User: This site poses a mixed problem. It has exposed aromatic and greasy side chains that want to be covered, set among lysines, arginines and a histidine that want polar or negatively charged partners. How does a nanobody satisfy both? The target is a bacterial MmcQ/YjbR family DNA-binding protein, and I have a starting nanobody.

Target sequence: MDLERARRFALSLPEAAEAPHFNYTSFRVAGKIFATAPPEGTHLHVFVDEEQREAALAIEPGFLEKLHWGKQVLGLRVTLAKAKPKFVESLLRQAWARKAPKRLL
Starting nanobody: QVQLVESGGGSVQAGGSLRLSCAASGNIRGIAIFGWFRQAPGKEREGVAALDLNGGTTYYADSVKGRFTVSLDNAKNTVYLQMNSLKPEDTALYYCAAAVIHYYDGGNDFDFKNYWGQGTQVTVSA

Computed backbone of the complex, before any changes:
Amino acid sequence: MDLERARRFALSLPEAAEAPHFNYTSFRVAGKIFATAPPEGTHLHVFVDEEQREAALAIEPGFLEKLHWGKQVLGLRVTLAKAKPKFVESLLRQAWARKAPKRLL
Amino acid sequence: QVQLVESGGGSVQAGGSLRLSCAASGNIRGIAIFGWFRQAPGKEREGVAALDLNGGTTYYADSVKGRFTVSLDNAKNTVYLQMNSLKPEDTALYYCAAAVIHYYDGGNDFDFKNYWGQGTQVTVSA
């Protein structure tokens, strides 16, 4: 899949918005980031929790890896060129749901 | 709380060089990204360079690639912007910024909070 498809899906989620985050593109709900994209357009960062991350890695290790930030693991790093679109869209929905206000759930 | 203090701005002729510094203090362990931003008169603020602390990767705006270099001195918690081959269009107020990981819900979730310096002026005369 490509970044534009991931972007369209992320922005289709209720009250999702796109904004700059340093040199990244960020996807937000209620001001909180649920995903980012590095500028090269080759990867997506999806901020799911540990349980969601480990389940996804067990199913699709071919295009998913842990997203490290220093010593911390913040979610999943997606290699878009290898990614199954509907699997990534499911991850984006899970990440969005973690940040969304309760009224949207 | 993170505090960012810029220094090293000033006036220089086109083709010259300046080095900006940004000293970080306070609760700095959660810093995920350092960034340099600039705002020229009548323009919106734009990103110039970033240092992603996930692996030390650097990013540059196309307008500054090959001329500007961002670096970090971990011992001093100071990020630098080396600006070479300066052009009049580089004239702007330059800001240091940091994205800080902020944990909440007992550590079960997090968000990024942005902290900004007050800015340092860079003026490049023709």

Reply: Residues are numbered sequentially along each chain. On the target, F22, Y24, F47, W69 and L74 supply most of the greasy surface, while K32, R98 and K99 supply positive charge. In the starting nanobody, CDR3 does much of the work: F110 and F112 cover F47, and D109 forms a salt bridge with R98 and K99. CDR1 and CDR2 reach F22, Y24 and W69. Everything here about structure or binding is a model's reasonable guess, not a measurement.

User: Take Y103M first. Y103, in CDR3, packs against the target's Q72 and hydrogen-bonds to it. Does the Y103M variant show enhanced affinity over the running best, which for now is the starting design?

Reply: No, its predicted affinity is greatly diminished, so the starting design stays. The model no longer places residue 103 confidently. Methionine is greasy but has no aromatic ring and no hydroxyl, and losing one or both probably hurts.

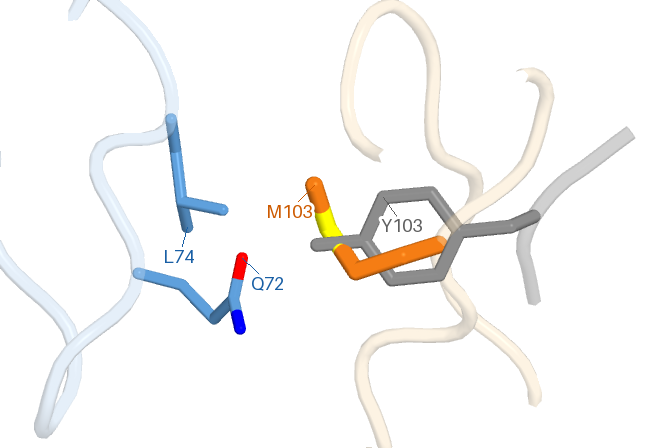
Y103M beside target residues Q72 and L74, with the old side chain in gray, the new one in orange and the target in blue. Here and below, any dashes link polar atoms that lie close in one sampled model; the description keeps to bonds found in a majority of the models.

User: Next come two CDR2 mutations together, G55F and Y59H. G55 has no steady contact with the target, and Y59 packs on N23 and P39. State how the pair alters the interaction between binder and target.

Reply: The interaction is predicted to be enhanced, and this design becomes the running best. F55 now packs on the target's H45, L67 and R77, while H59 keeps N23 and P39. Elsewhere, I101 gains W69, I33 loses it, and Y103 loses its hydrogen bond to Q72. The new ring at 55 probably helps by covering surface that glycine left bare, but the pair was tested together, so the credit can't be divided.

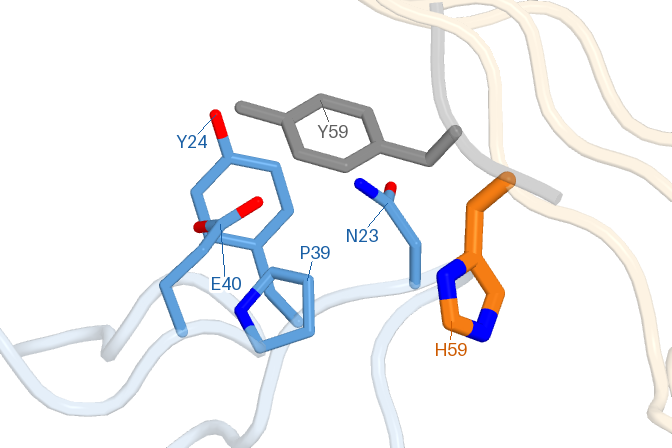
Y59H beside target residues N23, Y24, P39 and E40.

User: Now N54S in CDR2 with Y103F in CDR3. N54 hydrogen-bonds to the backbone of H68 and packs on W69; Y103 packs on Q72. Could these mutations weaken the interaction with the target?

Reply: Unlikely; together they are predicted to strengthen it, and the design is carried forward. S54 makes only light contact with H68 and W69, and A32 loses its packing on W69. F103, however, reaches W69, Q72 and L74. A plain aromatic ring probably suits that greasy neighborhood, though N54S may also contribute.

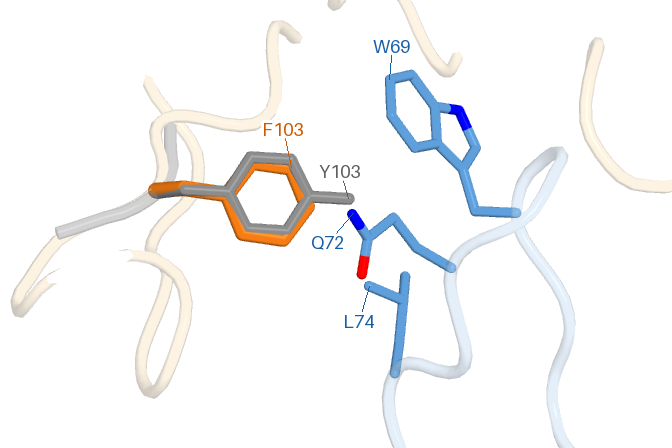
Y103F beside target residues W69, Q72 and L74.

User: What about D52Y in CDR2 and D111Y in CDR3? D52 hydrogen-bonds to Y24, and D111 lies against K32. Is this variant a stronger binder than the running best?

Reply: No, it is predicted to be much weaker, and the running best stays. Neither new tyrosine is placed with confidence. The pair swaps two compact acids for bulky neutral rings, and the loss of negative charge next to K32 is a plausible part of the cost. The design doesn't show which mutation matters more.

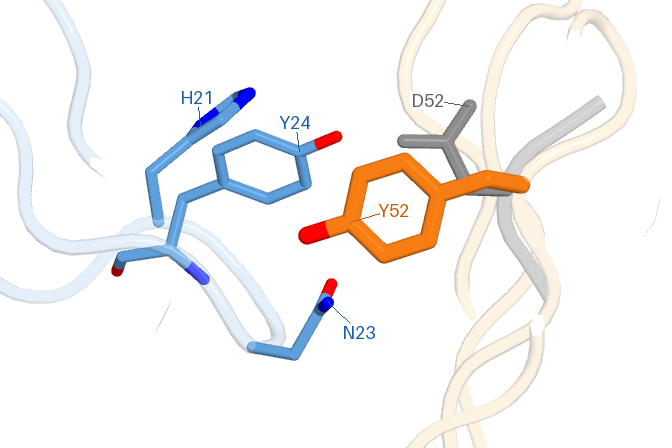
D52Y laid onto the earlier design's pose, near target residues H21, N23 and Y24.

User: I31M is a smaller change, in CDR1. I31 only grazes W69. Does the I31M variant show enhanced affinity over the running best?

Reply: No, predicted affinity is much diminished, and the running best is unchanged. M31 has no reliable position in the model. With so little contact to lose, the listed contacts don't explain the size of the drop.

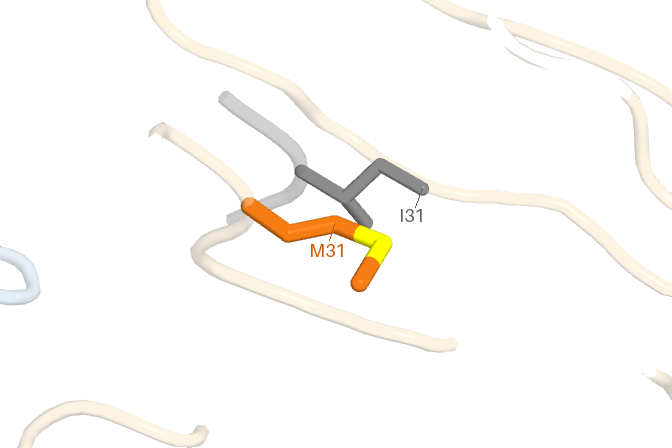
I31M in CDR1, with no target residue close enough to be drawn.

User: Then D52N in CDR2 with A99I in CDR3. D52 hydrogen-bonds to Y24, and A99 packs on F22. State how the two substitutions alter the interaction.

Reply: The interaction is predicted to be greatly diminished, so neither mutation is kept. Both new residues lack a trustworthy placement. Isoleucine is much bulkier than alanine and may crowd the space by F22, while asparagine gives up the acid's charge. The two effects can't be separated.

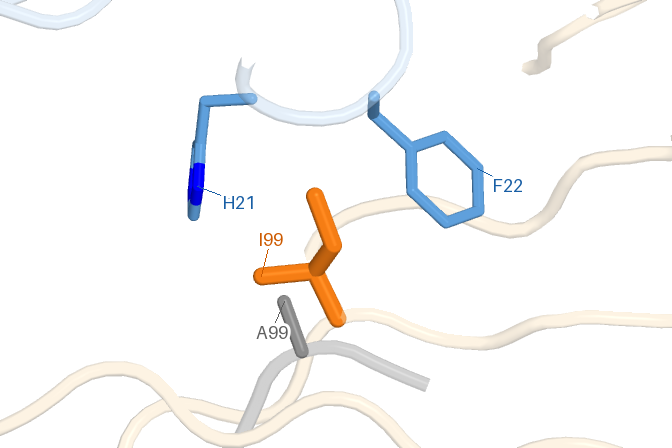
A99I beside target residues H21 and F22.

User: I33V trims a CDR1 side chain that packs on F22. Could I33V weaken the interaction with the target?

Reply: Yes, it likely weakens it, and by a large margin in the prediction; I33 stays. Yet V33 still packs on F22, and A32 even regains packing on W69. Valine is slightly smaller and may fill the space less well, but the contacts themselves don't account for so large a loss.

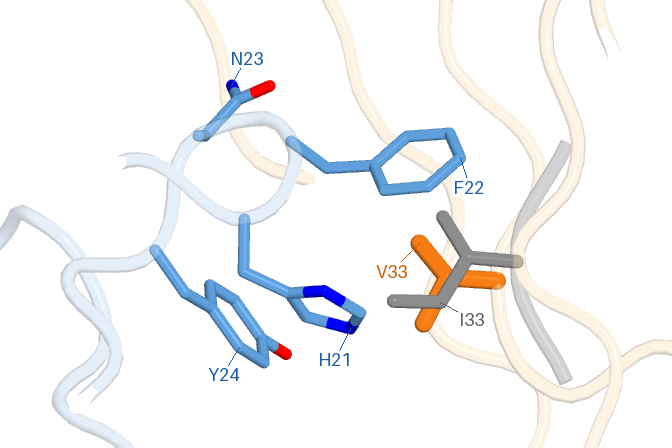
I33V beside target residues H21, F22, N23 and Y24.

User: A32L goes the other way, enlarging a CDR1 residue that only brushes W69. Is the A32L variant a stronger binder than the running best?

Reply: No, it is predicted to be far weaker, and A32 is retained. L32 does pack on W69, so the local contact improves while the design as a whole suffers. The extra bulk may disturb the fit nearby, though no listed contact shows how.

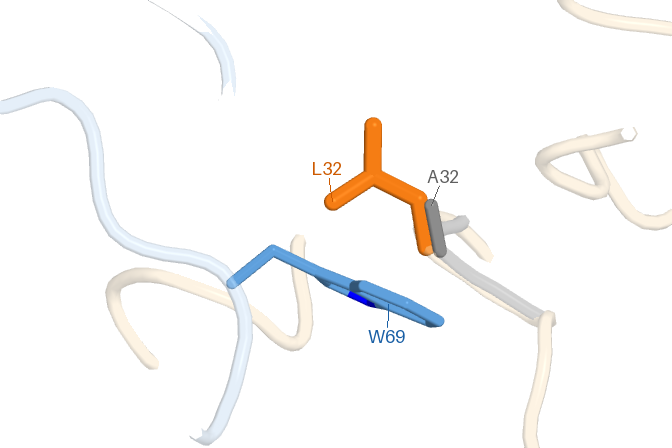
A32L beside target residue W69.

User: Two neighbors in CDR3 now become glutamate: F110E and D111E. F110 packs on F47 and L74, and its backbone hydrogen-bonds to K99; D111 packs on K32. Does this variant show enhanced affinity over the running best?

Reply: No, predicted affinity is greatly diminished, and the running best stands. Neither glutamate is confidently positioned. F110E probably does harm by putting a charge where an aromatic ring covered F47 and L74. D111E keeps its charge but is longer, and its share of the loss is unknown.

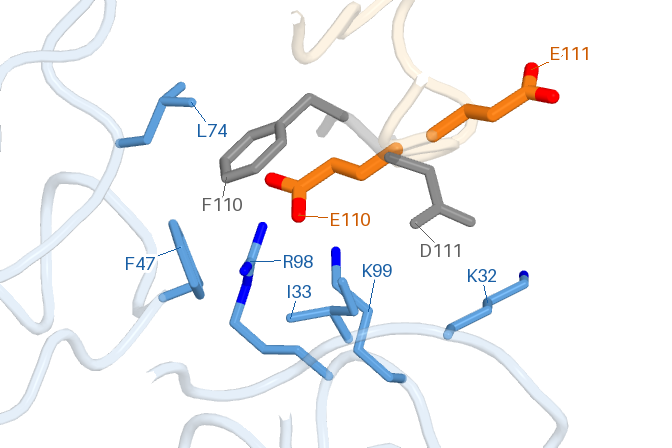
F110E and D111E beside target residues K32, I33, F47, L74, R98 and K99.

User: A99G and I101V both shave down CDR3. A99 packs on F22, and I101 packs on W69 and L74. State how they alter the interaction between binder and target.

Reply: The interaction is predicted to be greatly diminished, and the design is not carried forward. The model is unsure where either residue sits. Both mutations remove greasy surface, which probably leaves F22, W69 and L74 less well covered, but the pair doesn't say which trim costs more.

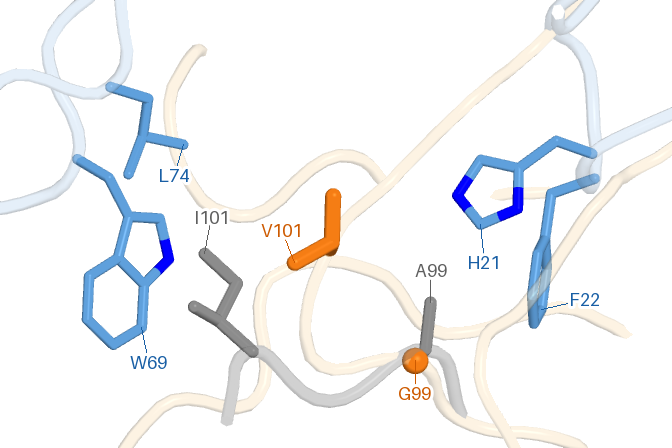
A99G and I101V laid onto the earlier design's pose, near target residues H21, F22, W69 and L74.

User: Suppose I101 grows instead: I101W, together with F34I in CDR1. I101 packs on W69 and L74, while F34 has only a light touch on F22. Could the pair weaken the interaction?

Reply: Yes, it likely weakens it, with a large predicted loss; the running best remains. Neither replacement settles into a confident position. Tryptophan may be too large for the space isoleucine occupies, but F34I also removes a ring, so the blame stays shared.

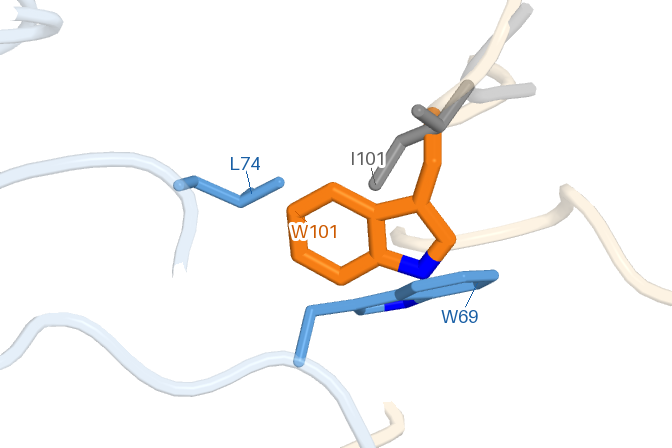
I101W laid onto the earlier design's pose, near target residues W69 and L74.

User: G35N gives a CDR1 glycine a side chain. G35 just touches F22. Is the G35N variant a stronger binder than the running best?

Reply: No, it is predicted to be much weaker, and G35 is kept. N35 packs on F22 and A32 packs on W69, but D111 loses its contact with K32. A polar side chain where glycine had none may upset the surrounding fit; the extra contacts evidently don't compensate in the prediction.

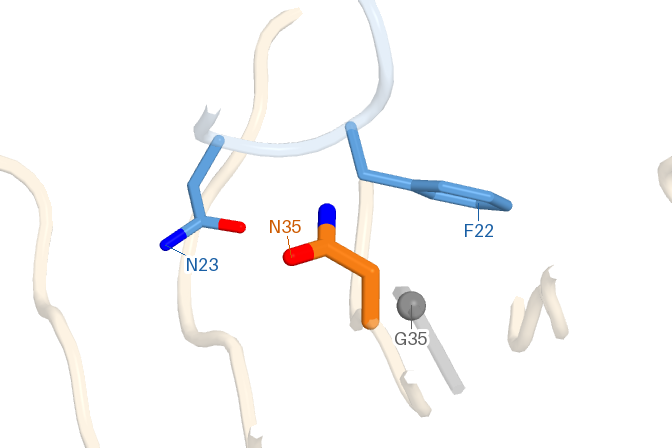
G35N beside target residues F22 and N23.

User: Back in CDR3, consider D109T and F110W. D109 forms a salt bridge with R98 and K99; F110 packs on F47 and L74, with a backbone hydrogen bond to K99. Does this variant show enhanced affinity over the running best?

Reply: No, predicted affinity is greatly diminished, and the running best doesn't change. Confidence in the placement of both residues is lost. Threonine carries no charge, so it can't replace the salt bridge, a likely reason for part of the drop. F110W keeps an aromatic ring but adds size, and its effect isn't isolated.

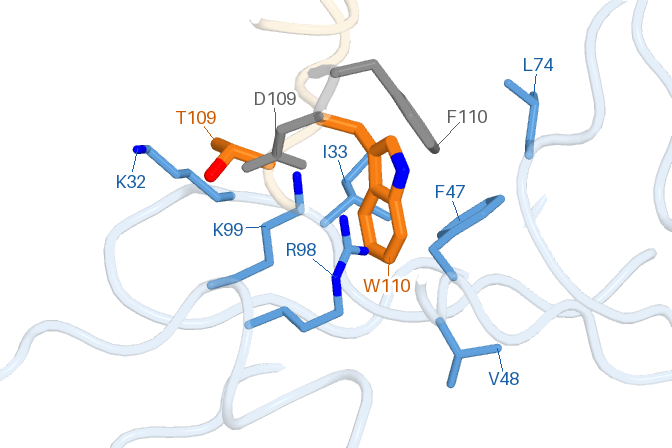
D109T and F110W laid onto the earlier design's pose, near target residues K32, I33, F47, V48, L74, R98 and K99.

User: F55S in CDR2 and F110I in CDR3 each remove a ring. F55 packs on H45, L67 and R77; F110 packs on F47 and L74 and hydrogen-bonds to K99 through its backbone. State how they alter the interaction.

Reply: The interaction is predicted to be greatly diminished, so both phenylalanines stay. Neither replacement has a dependable pose. Serine is small and polar, and isoleucine is greasy but not aromatic, so the pair probably covers these surfaces less well. Which loss weighs more is unclear.

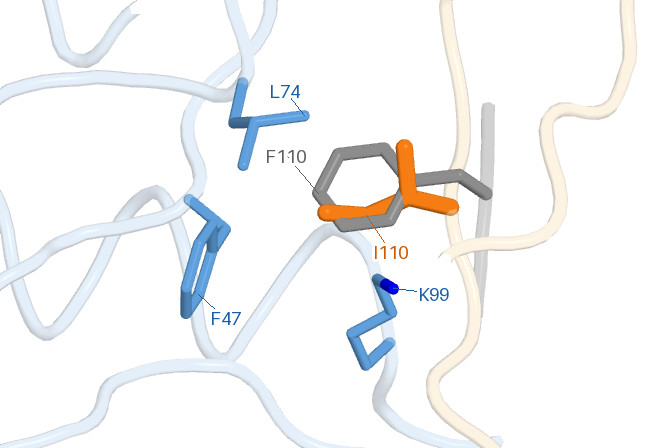
F110I beside target residues F47, L74 and K99.

User: F110Y is gentler, since it keeps the ring. It comes with D111N, also in CDR3. F110 has the same contacts as before, and D111 packs on K32. Could these mutations weaken the interaction with the target?

Reply: Yes, they likely weaken it, again by a large predicted margin, and the running best holds. Both positions become uncertain in the model. Asparagine removes the negative charge near K32, while tyrosine adds a polar hydroxyl to a ring that sits on greasy residues. Either could contribute.

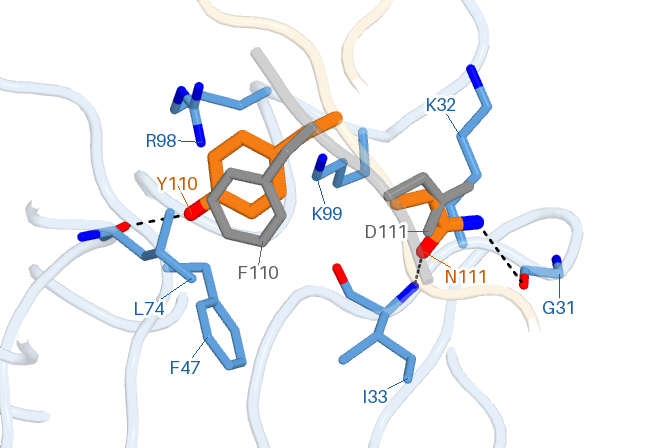
F110Y and D111N beside target residues G31, K32, I33, F47, L74, R98 and K99.

User: Now I101R and D111S in CDR3. I101 packs on W69 and L74, D111 on K32. Is this variant a stronger binder than the running best?

Reply: No, it is predicted to be far weaker, and it is set aside. Neither new side chain is placed reliably. The pair adds a positive charge and removes a negative one against a target surface already rich in positive charge, which is probably unfavorable. The separate contributions remain unknown.

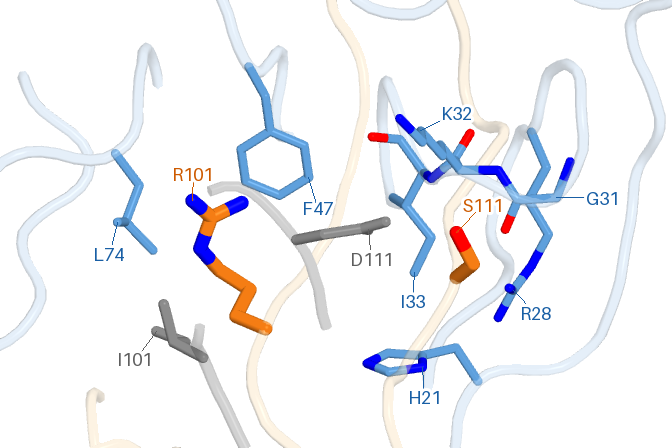
I101R and D111S laid onto the earlier design's pose, near target residues H21, R28, G31, K32, I33, F47 and L74.

User: N114D is a single change near the end of CDR3. N114 only skims H21 and F22. Does the N114D variant show enhanced affinity over the running best?

Reply: Yes, predicted affinity is enhanced, and this becomes the running best. D114 hydrogen-bonds to H21. Elsewhere, S54 gains a hydrogen bond to the backbone of H68, Y104 gains one to K99, and D111 forms a salt bridge with K32. An added negative charge probably suits this basic surface, and here the mutation stands alone, so the gain belongs to it.

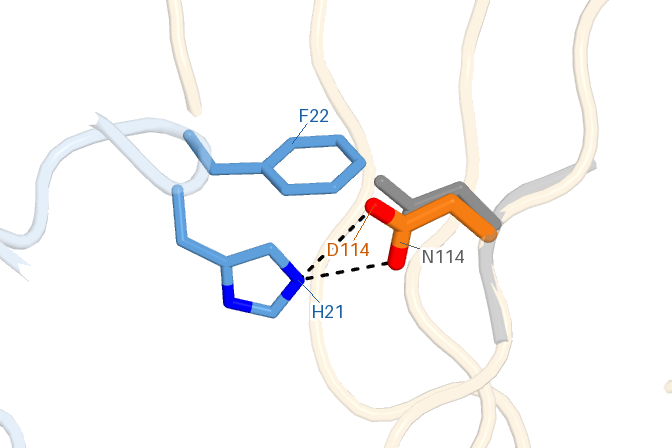
N114D beside target residues H21 and F22.

User: Then S54A in CDR2 with F103H in CDR3. S54 now hydrogen-bonds to the backbone of H68, and F103 packs on W69, Q72 and L74. State how the pair alters the interaction.

Reply: The interaction is predicted to be greatly diminished, and the running best is kept. Neither residue retains a confident pose. Alanine's side chain can't make the hydrogen bond, and histidine is more polar than phenylalanine, so both may contribute. The design doesn't separate them.

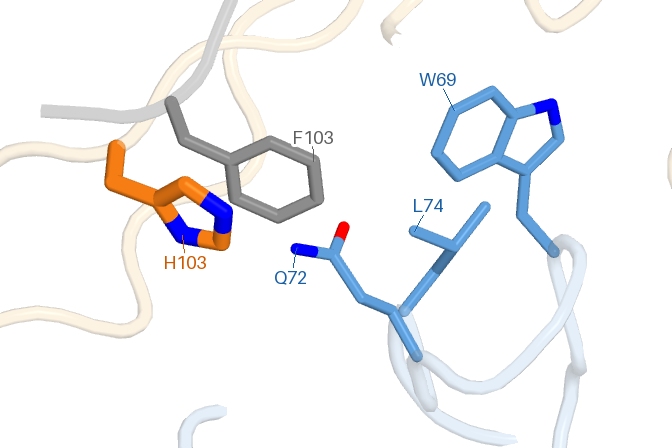
F103H beside target residues W69, Q72 and L74.

User: What of F55W in CDR2 with A99Q in CDR3? F55 packs on H45, L67 and R77, and A99 on F22. Could they weaken the interaction?

Reply: Yes, they likely weaken it, with a large predicted loss, so the running best stays. W55 keeps L67 and R77 but not H45. Q99 packs on H21 and F22 and hydrogen-bonds to H21. Meanwhile S54 loses its hydrogen bond to H68, Y104 loses its own to K99, and F112 no longer packs on H21. The larger side chains may disturb the fit, offsetting the local gains.

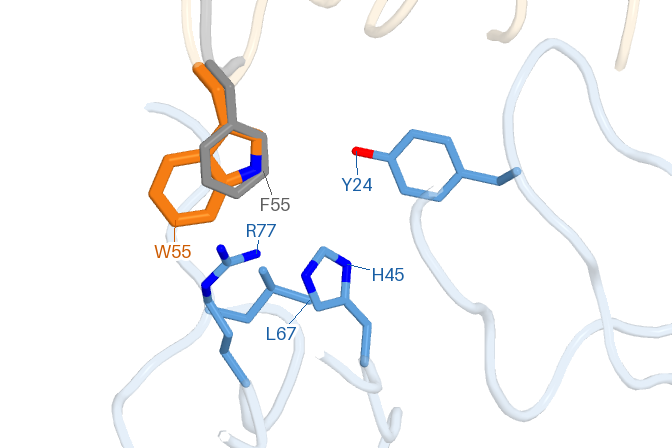
F55W beside target residues Y24, H45, L67 and R77.

User: So which design comes out on top, and what does it carry?

Reply: The overall best is the design that added N114D. It combines G55F, Y59H, N54S, Y103F and N114D, and is predicted to bind far better than the starting nanobody.

Best design: QVQLVESGGGSVQAGGSLRLSCAASGNIRGIAIFGWFRQAPGKEREGVAALDLSFGTTHYADSVKGRFTVSLDNAKNTVYLQMNSLKPEDTALYYCAAAVIHFYDGGNDFDFKDYWGQGTQVTVSA

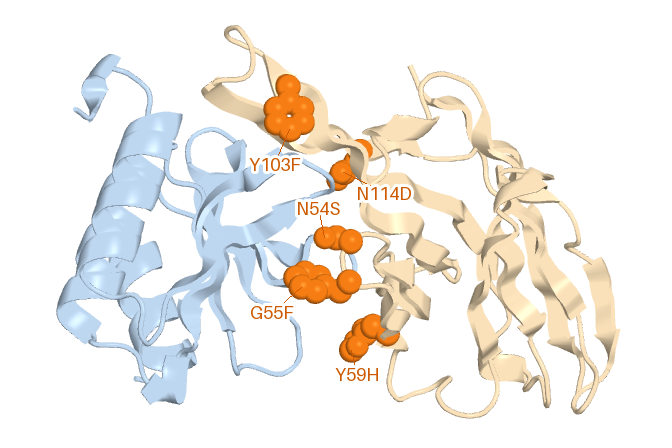
The whole final complex, target in pale blue and binder in pale orange, with the side chains that differ from the start shown as orange spheres.

User: What, then, does this target want from a binder?

Reply: The predictions favor greasy and aromatic coverage ringed by negative charge. F103 should be a plain aromatic against W69, Q72 and L74: methionine alone fares badly there, as does histidine alongside S54A. F110 belongs on F47 and L74; every replacement tried fares worse, though always with a partner mutation. F55 looks useful over H45, L67 and R77, with the same caution about paired changes.

For charge, the predictions favor aspartate at 109 facing R98 and K99, at 111 facing K32 and K99, and at 114 beside H21. Only 114 was tested alone. D52, which hydrogen-bonds to Y24, also seems worth keeping, as does a small side chain at 54 that can hydrogen-bond to the backbone of H68.

Around F22 and W69, the predictions favor leaving I31, A32, I33 and G35 alone, since each single change there costs a lot, even when contacts survive or grow. A99 and I101 also appear sensitive to size, in both directions, though only in paired tests. What to avoid is extra bulk in these snug spots, charge over the greasy patch, and the loss of acids facing the lysines and arginines. An added contact is not by itself a sign of a better binder.